Engineer: The surface our minibinder covers is a short exposed strand, its flanking loops and part of a nearby helix on the energy transducer TonB from Catenovulum sediminis.

The target sequence is: MKFSLVLVGLLFLISCQSTSQQPAKQTTNTSTNTNKQVGQLGKLPVKKPPDFSKAVAVNNNPIIRVHPRYPAAASKAGQEGWVVLEFTINKYGGTDKIKIVDASPEGIFEKDAINALKKWKYKPKVIAEKGVAQPGQRVLIHFNL

The 63-residue starting binder is: QYIYIYNFDPNSPEFRRFLRRVRRFLRENFGDGAELELRDGSEIVVILDEEAADRFLRFLERL

The two are predicted to dock like this:
Amino acid sequence: MKFSLVLVGLLFLISCQSTSQQPAKQTTNTSTNTNKQVGQLGKLPVKKPPDFSKAVAVNNNPIIRVHPRYPAAASKAGQEGWVVLEFTINKYGGTDKIKIVDASPEGIFEKDAINALKKWKYKPKVIAEKGVAQPGQRVLIHFNL
Amino acid sequence: QYIYIYNFDPNSPEFRRFLRRVRRFLRENFGDGAELELRDGSEIVVILDEEAADRFLRFLERL
């Protein structure tokens, strides 16, 4: 009987983060212990991400998804954001021709989003017993704490 | 790294065989250091370091 010792890491995805985060309360004159890049940037505003729920190209779900690394400086600053990538699902179900369509904030999350998407897999599309590429795919990758 | 696997029927014999092969691979190659969780019947989550994740992803491609 083997009880896995570490049960904690697996609960991160119960992200019903609908519980409001209504900080509303307090004076924000806080710390000043800020350093380096993200401290220099502070918490940047994040614009509303695009809604792809009706787009056909966005409804093609992966069979394997690798979560991107969270940049350490952004994590320490509490910085969240998102990236929209465009790519092709190749004939083997992998991802090719990845490019950045939009991101907020810019310059923070794109590299890690691309590195993760490179490892994603989709179900190959087969026509006449041949795999075919599916260009023009888009994905929205959130970075939430 | 967190690796998520989707688009499976949790009640199918094919999924049950897949899950056994995945669990065997993780145990044989990474021992108790690899964790696998089946969430709500629609998502498998595997947590591995980067090198182990690359080996695991290559294994998945051959299944």

How do they meet?

Analyst: Every structure and every verdict on binding here comes from computation, with nothing measured. The binder's first strand and the following loop pair, backbone to backbone, with target Ile63, Arg65 and His67. Its second helix rests against target Ile64 and Val66 and forms salt bridges with Arg69, Lys119 and Lys121.

Engineer: The opening round changes the binder by Tyr2→Arg and Glu61→Asp. What happens?

Analyst: The pair is predicted to improve binding and gives us the working design. Strand position 2 keeps its backbone hydrogen bond to target His67, while the shorter Asp61 in the second helix loses the salt bridge to target Lys121. The binder shifts, but these contacts don't explain the gain.

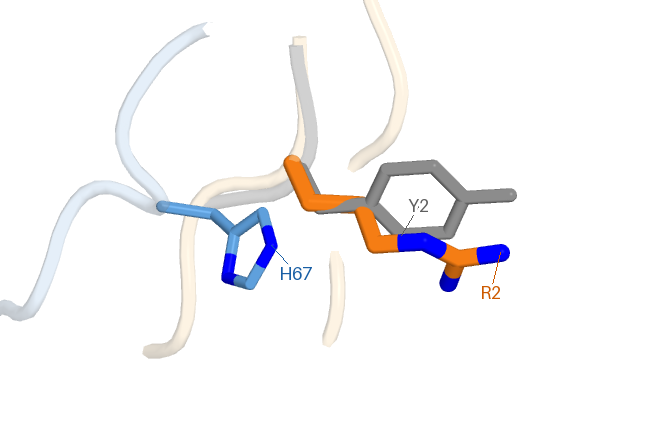
Tyr2→Arg is shown beside target His67, with the old side chain gray, the new one orange and target residues blue. In every panel, a dashed line is a polar contact in that particular model; the text follows the consensus of the predictions, so the two can differ.

Engineer: What about Gln1→Arg with Asp54→Leu?

Analyst: That is a far poorer predicted binder, with no reliable placement on the target. Binder Gln1 only grazes the surface, whereas Asp54 in the second helix pairs with target Lys119. Leucine cannot supply that charge, a plausible cause, though either substitution could contribute.

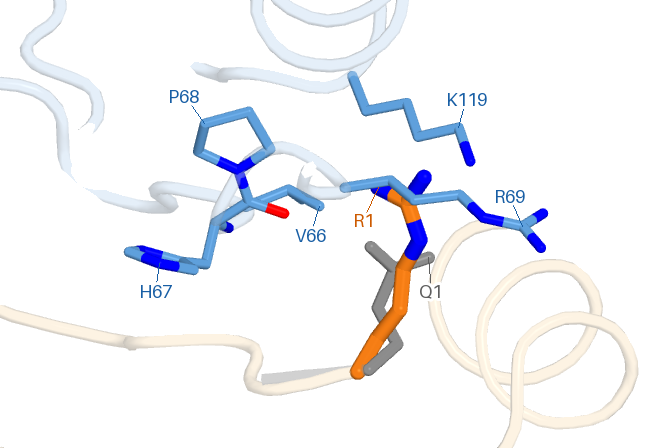
Gln1→Arg is overlaid on the earlier pose near target Val66, His67 and Lys119.

Engineer: And Tyr6→Ile, Phe15→Asp and Glu50→Leu?

Analyst: They are predicted to impair binding severely, leaving the pose uncertain. Isoleucine cannot reproduce the side-chain hydrogen bond from loop residue Tyr6 to target Arg65, and leucine cannot replace Glu50's salt bridge to target Arg69. Binder Phe15 has no steady target contact, but a charge there might disturb the first helix.

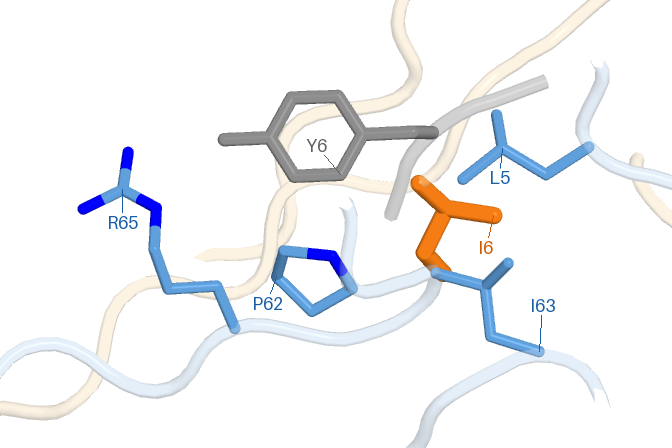
Tyr6→Ile is overlaid on the earlier pose near target Pro62, Ile63 and Arg65.

Engineer: How do Phe8→Met and Leu57→Ile fare?

Analyst: The variant is a much poorer predicted binder and cannot be placed with confidence. In the working design, loop residue Phe8 touches target Leu5, and helix residue Leu57 sits against target Val66 and Lys119. Isoleucine branches closer to the backbone and may fit there badly, but this round cannot separate the substitutions.

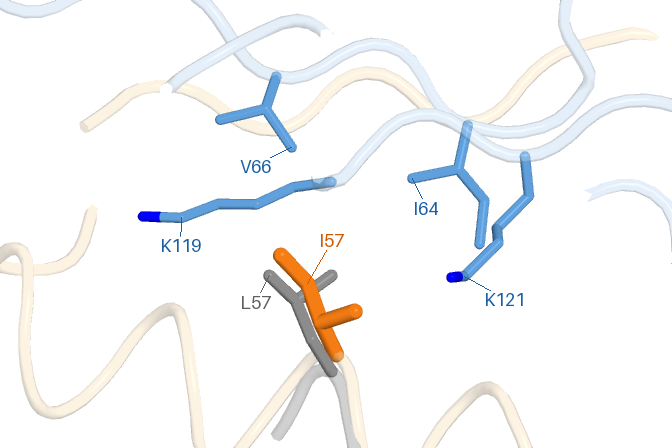
Leu57→Ile is shown with target Ile64, Val66, Lys119 and Lys121.

Engineer: What comes of Glu50→Asp and Asp54→Asn?

Analyst: They are predicted to impair binding, so neither stays. Binder Asp50 still pairs with target Arg69, but neutral Asn54 loses the salt bridge to target Lys119. Binder Gln1 gains a hydrogen bond to that lysine in the shifted pose, apparently without making up the loss.

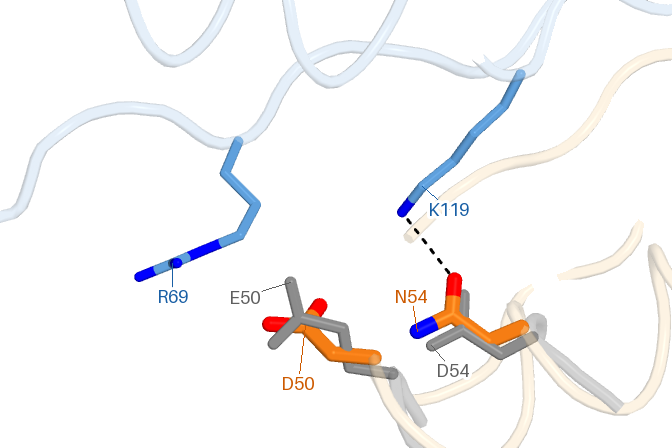
Glu50→Asp and Asp54→Asn appear with target Arg69 and Lys119.

Engineer: Suppose Glu50→Asp comes with Phe18→Tyr instead?

Analyst: Predicted binding is about unchanged, and the working design stands. The pose moves, with binder Asp50 lying against target Arg69 and keeping the salt bridge, while position 18 in the first helix loses contact with target Phe3. The shorter acid seems tolerated, which points to Asp54→Asn as the previous round's likelier problem.

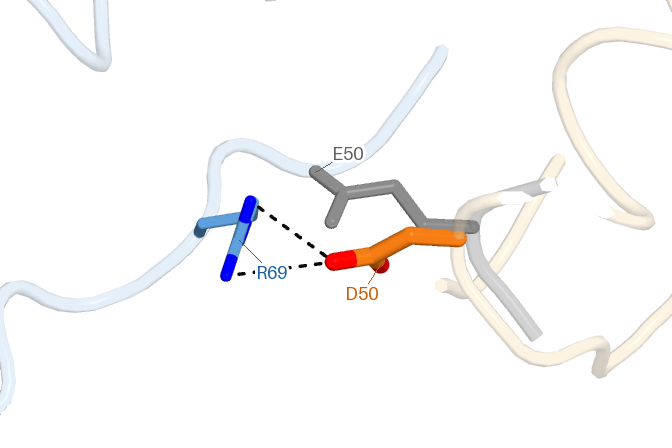
Glu50→Asp is shown beside target Arg69.

Engineer: Next are Glu14→Lys, Leu57→Asn and Asp61→Pro.

Analyst: Together they are predicted to impair binding greatly, and no dependable pose emerges. Binder Glu14 has no steady target contact, and Asp61 only brushes target Lys121. Polar asparagine probably replaces Leu57 poorly against target Val66, and proline could distort the helix end.

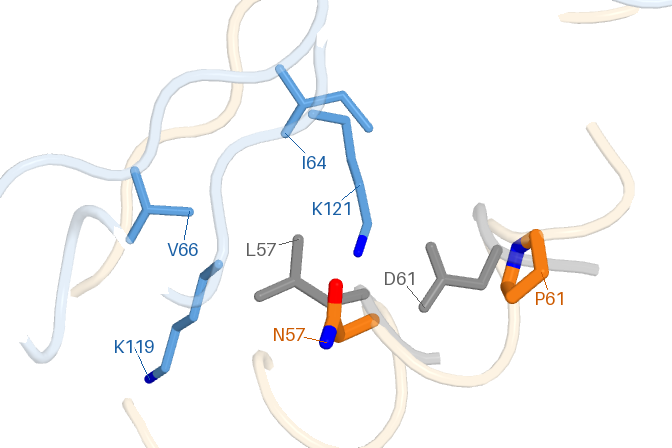
Leu57→Asn and Asp61→Pro are overlaid on the earlier pose near target Val66, Lys119 and Lys121.

Engineer: What do Tyr6→Gln and Ile47→Thr do?

Analyst: They make a better predicted binder, which becomes the working design. Binder Gln6 gives up tyrosine's hydrogen bond to target Arg65, keeps the contacts with Ile63, and settles against Pro62, hydrogen bonding to its backbone. Binder Asn7 also bonds to that backbone as the pose adjusts. This closer loop fit may explain the gain, although Thr47, off the interface in the third strand, could contribute.

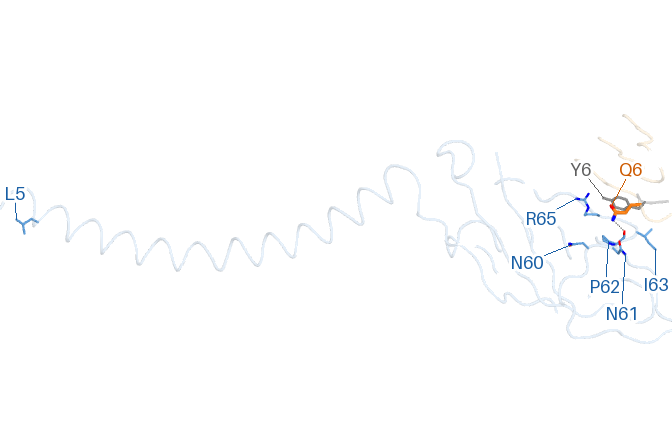
Tyr6→Gln is shown with target Pro62, Ile63 and Arg65.

Engineer: And Glu50→Gly with Leu57→Trp?

Analyst: This is a far poorer predicted binder. Glycine removes the salt bridge to target Arg69 and may loosen the helix. Tryptophan contacts target Lys119 and bonds to its backbone but loses leucine's packing against Val66, which binder Ile3 now touches. The large ring may not fit where leucine does.

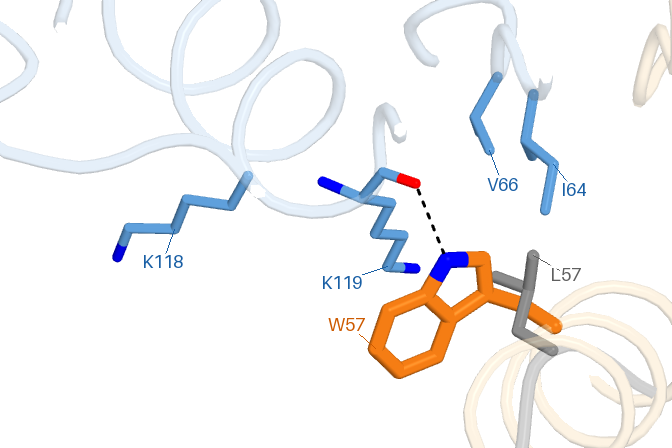
Leu57→Trp appears among target Ile64, Val66, Lys118 and Lys119.

Engineer: How about Tyr4→Glu and Asn7→Gly?

Analyst: These are predicted to improve binding, and both carry forward. Binder Glu4 keeps the strand pairing with target Arg65 and adds a salt bridge to it, plus packing and a hydrogen bond with target His67. Gly7 loses asparagine's bonds to the backbone of target Asn61 and Pro62, and the shifted pose brings binder Ile3 against target Val66. An acid suits those neighbours, but glycine's flexibility could also matter.

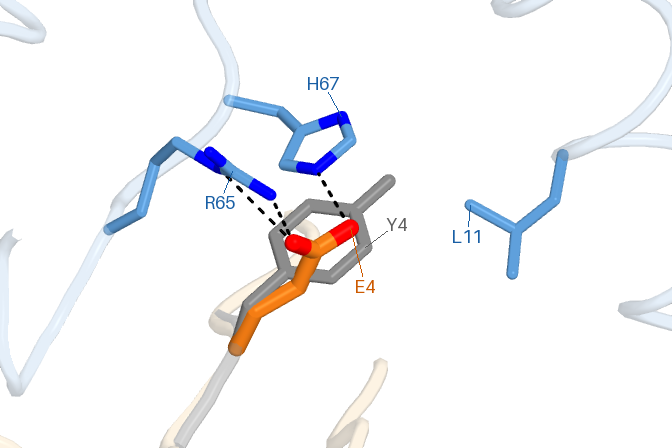
Tyr4→Glu is shown with target Arg65 and His67.

Engineer: What follows from Ile5→Phe, Glu37→Trp and Glu43→Tyr?

Analyst: The set is predicted to impair binding sharply. In the first strand, Phe5 presses on target Ile64, which isoleucine only skims, but the binder moves and its Leu60 loses that same residue. The larger side chain may displace the helix. Binder strand positions 37 and 43 make no lasting target contact before or after.

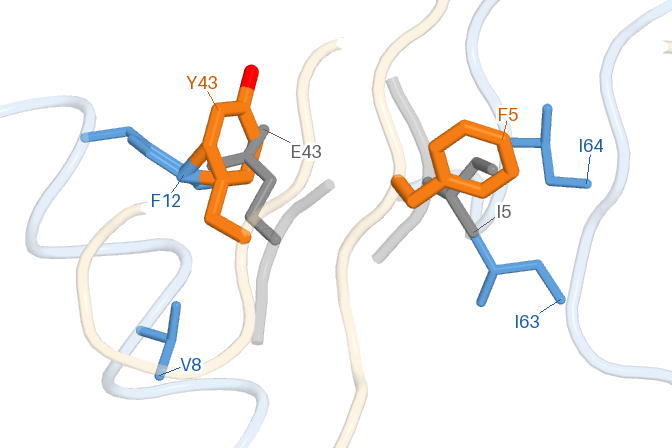
Ile5→Phe and Glu43→Tyr appear with target Val8, Phe12, Ile63 and Ile64.

Engineer: Then Leu36→Phe and Leu57→Ala?

Analyst: The result is a much poorer predicted binder. Small Ala57 still touches target Lys119 but no longer reaches Val66, a likely cost. In the altered pose, binder Ile5 and Phe8 gain contacts with target Ile64 and Ile63, respectively. Phe36, in the binder's second strand, stays off the interface but might affect the fold.

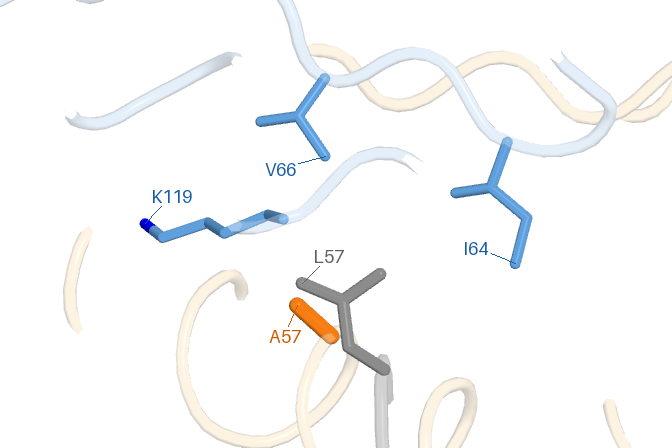
Leu57→Ala is shown with target Ile64, Val66 and Lys119.

Engineer: What about Ile5→Leu, Leu36→Asp and Asp61→Ile?

Analyst: They are predicted to impair binding heavily. As the pose changes, binder Leu5 gains packing against target Ile64, and binder Ile61 against target Lys121, so the contacts don't account for the loss. A charge replacing the binder's hydrophobic Leu36 might destabilize its fold.

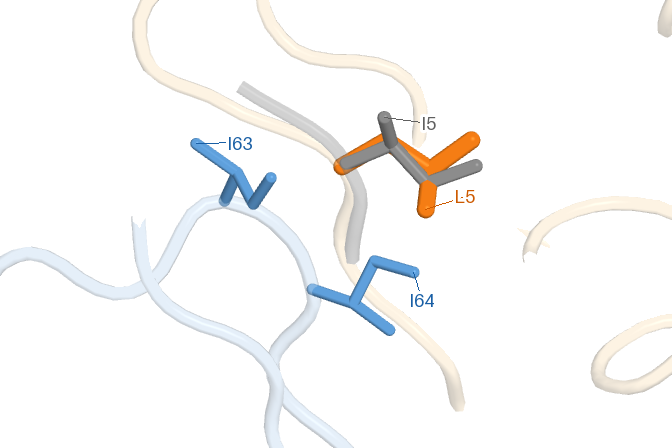
Ile5→Leu is shown beside target Ile63 and Ile64.

Engineer: Suppose we take Glu4→Tyr with Glu28→Asp?

Analyst: Predicted binding stays about level, so neither is adopted. Binder Tyr4 keeps the backbone bond and packing with target Arg65 but loses the salt bridge and the His67 contacts. With the shift, binder Gln1 and Ile3 also release target His67 and Val66, respectively. Position 28 in the first helix is off the interface, so Glu4's extra contacts may be worth less than they appear.

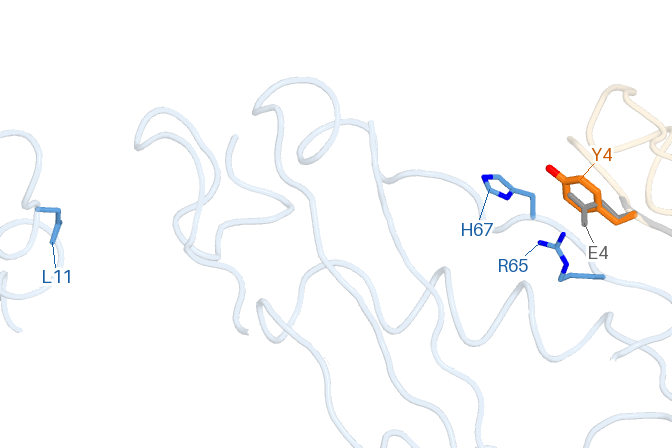
Glu4→Tyr appears with target Arg65 and His67.

Engineer: And Leu26→Ile with Gly31→Trp?

Analyst: That variant is a poorer predicted binder. Neither position, in the binder's first helix and the loop after it, holds a target contact in either design. The interface offers no explanation, though the loop may need glycine's flexibility.

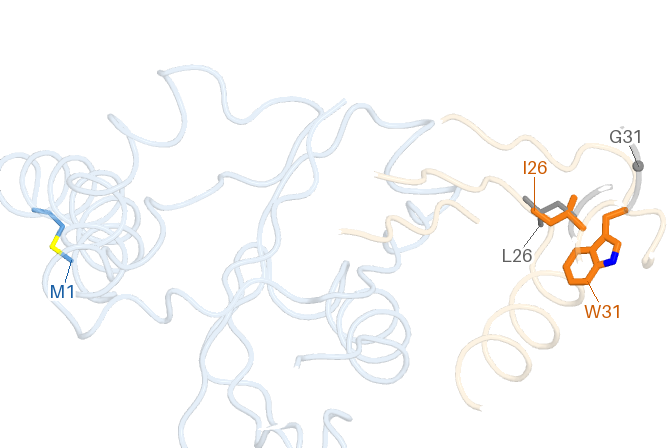
Leu26→Ile and Gly31→Trp are shown with target Met1.

Engineer: What if Glu4→Tyr is paired with Arg27→Ser?

Analyst: There is essentially no change in predicted binding, and the working design stays. Binder Tyr4 again preserves the strand pairing without glutamate's polar contacts, and helix position 27 remains off the interface. The pose moves, taking binder Arg2's packing off target His67 and Ile3's off Val66. Both reversals hint that Asn7→Gly contributes to the earlier gain, though it is never tested alone.

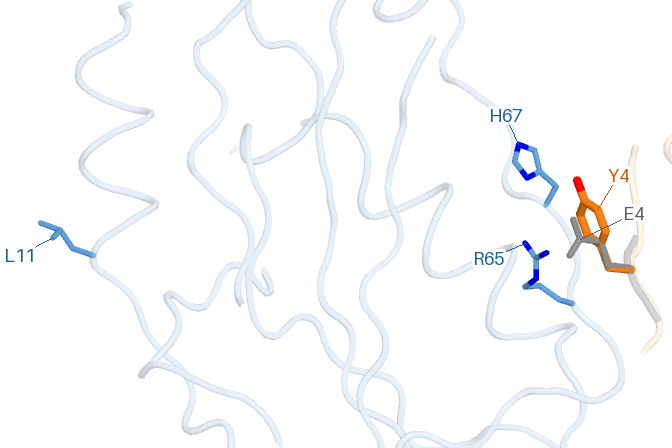
Glu4→Tyr is shown near target Leu11, Arg65 and His67.

Engineer: How do Phe8→Met, Ser42→Gly and Glu43→Val fare?

Analyst: They are predicted to improve binding and join the working design. The pose shifts, but none of these loop and third-strand positions touches the target steadily before or after, so the cause is unclear. Methionine's acceptance here suggests that Leu57→Ile is the harmful half of their earlier pairing.

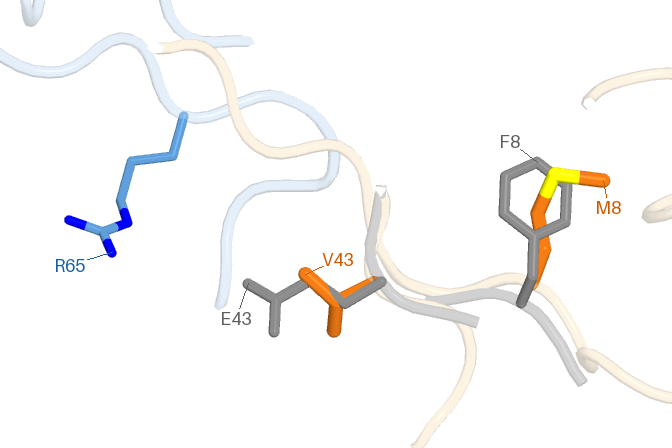
Glu43→Val and Phe8→Met appear with target Arg65.

Engineer: Which design is best overall?

Analyst: This latest one, a far better predicted binder than the start, with a confidently modelled interface. It carries Tyr2→Arg, Tyr4→Glu, Tyr6→Gln, Asn7→Gly, Phe8→Met, Ser42→Gly, Glu43→Val, Ile47→Thr and Glu61→Asp.

Its sequence is: QRIEIQGMDPNSPEFRRFLRRVRRFLRENFGDGAELELRDGGVIVVTLDEEAADRFLRFLDRL

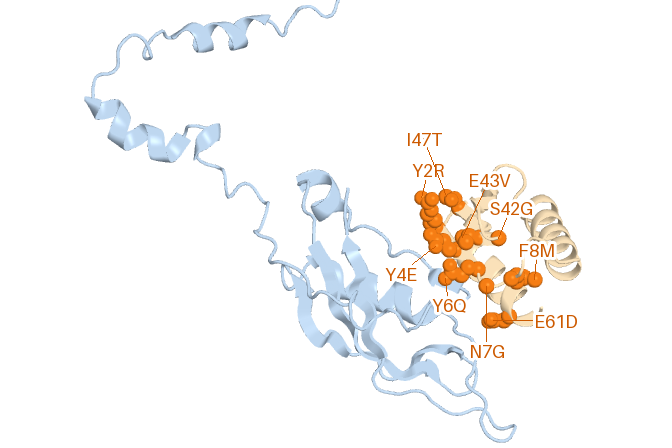
The final complex shows the target in pale blue and the binder in pale orange, with side chains that differ from the start as orange spheres.

Engineer: So what does this target want from a binder?

Analyst: The predictions favor backbone pairing from binder positions 2, 4 and 6 to target His67, Arg65 and Ile63. Arginine fits at 2, glutamate or tyrosine serves at 4, and glutamine at 6 adds a polar link to the backbone of target Pro62.

On the binder's helix, they favor an acid at 54 for target Lys119, leucine at 57 against target Val66 and Lys119, and a hydrophobic Leu60 on target Ile64. Either acid seems acceptable at 50, while the salt bridge from 61 appears dispensable.

Because substitutions come in groups, the cautions are inferences. The predictions argue against removing the charge at binder position 50 or 54, and against replacing Ile5 or Leu36. Above all, they favor keeping Leu57, since every variant with a smaller, larger, polar or differently branched side chain there is a far poorer predicted binder.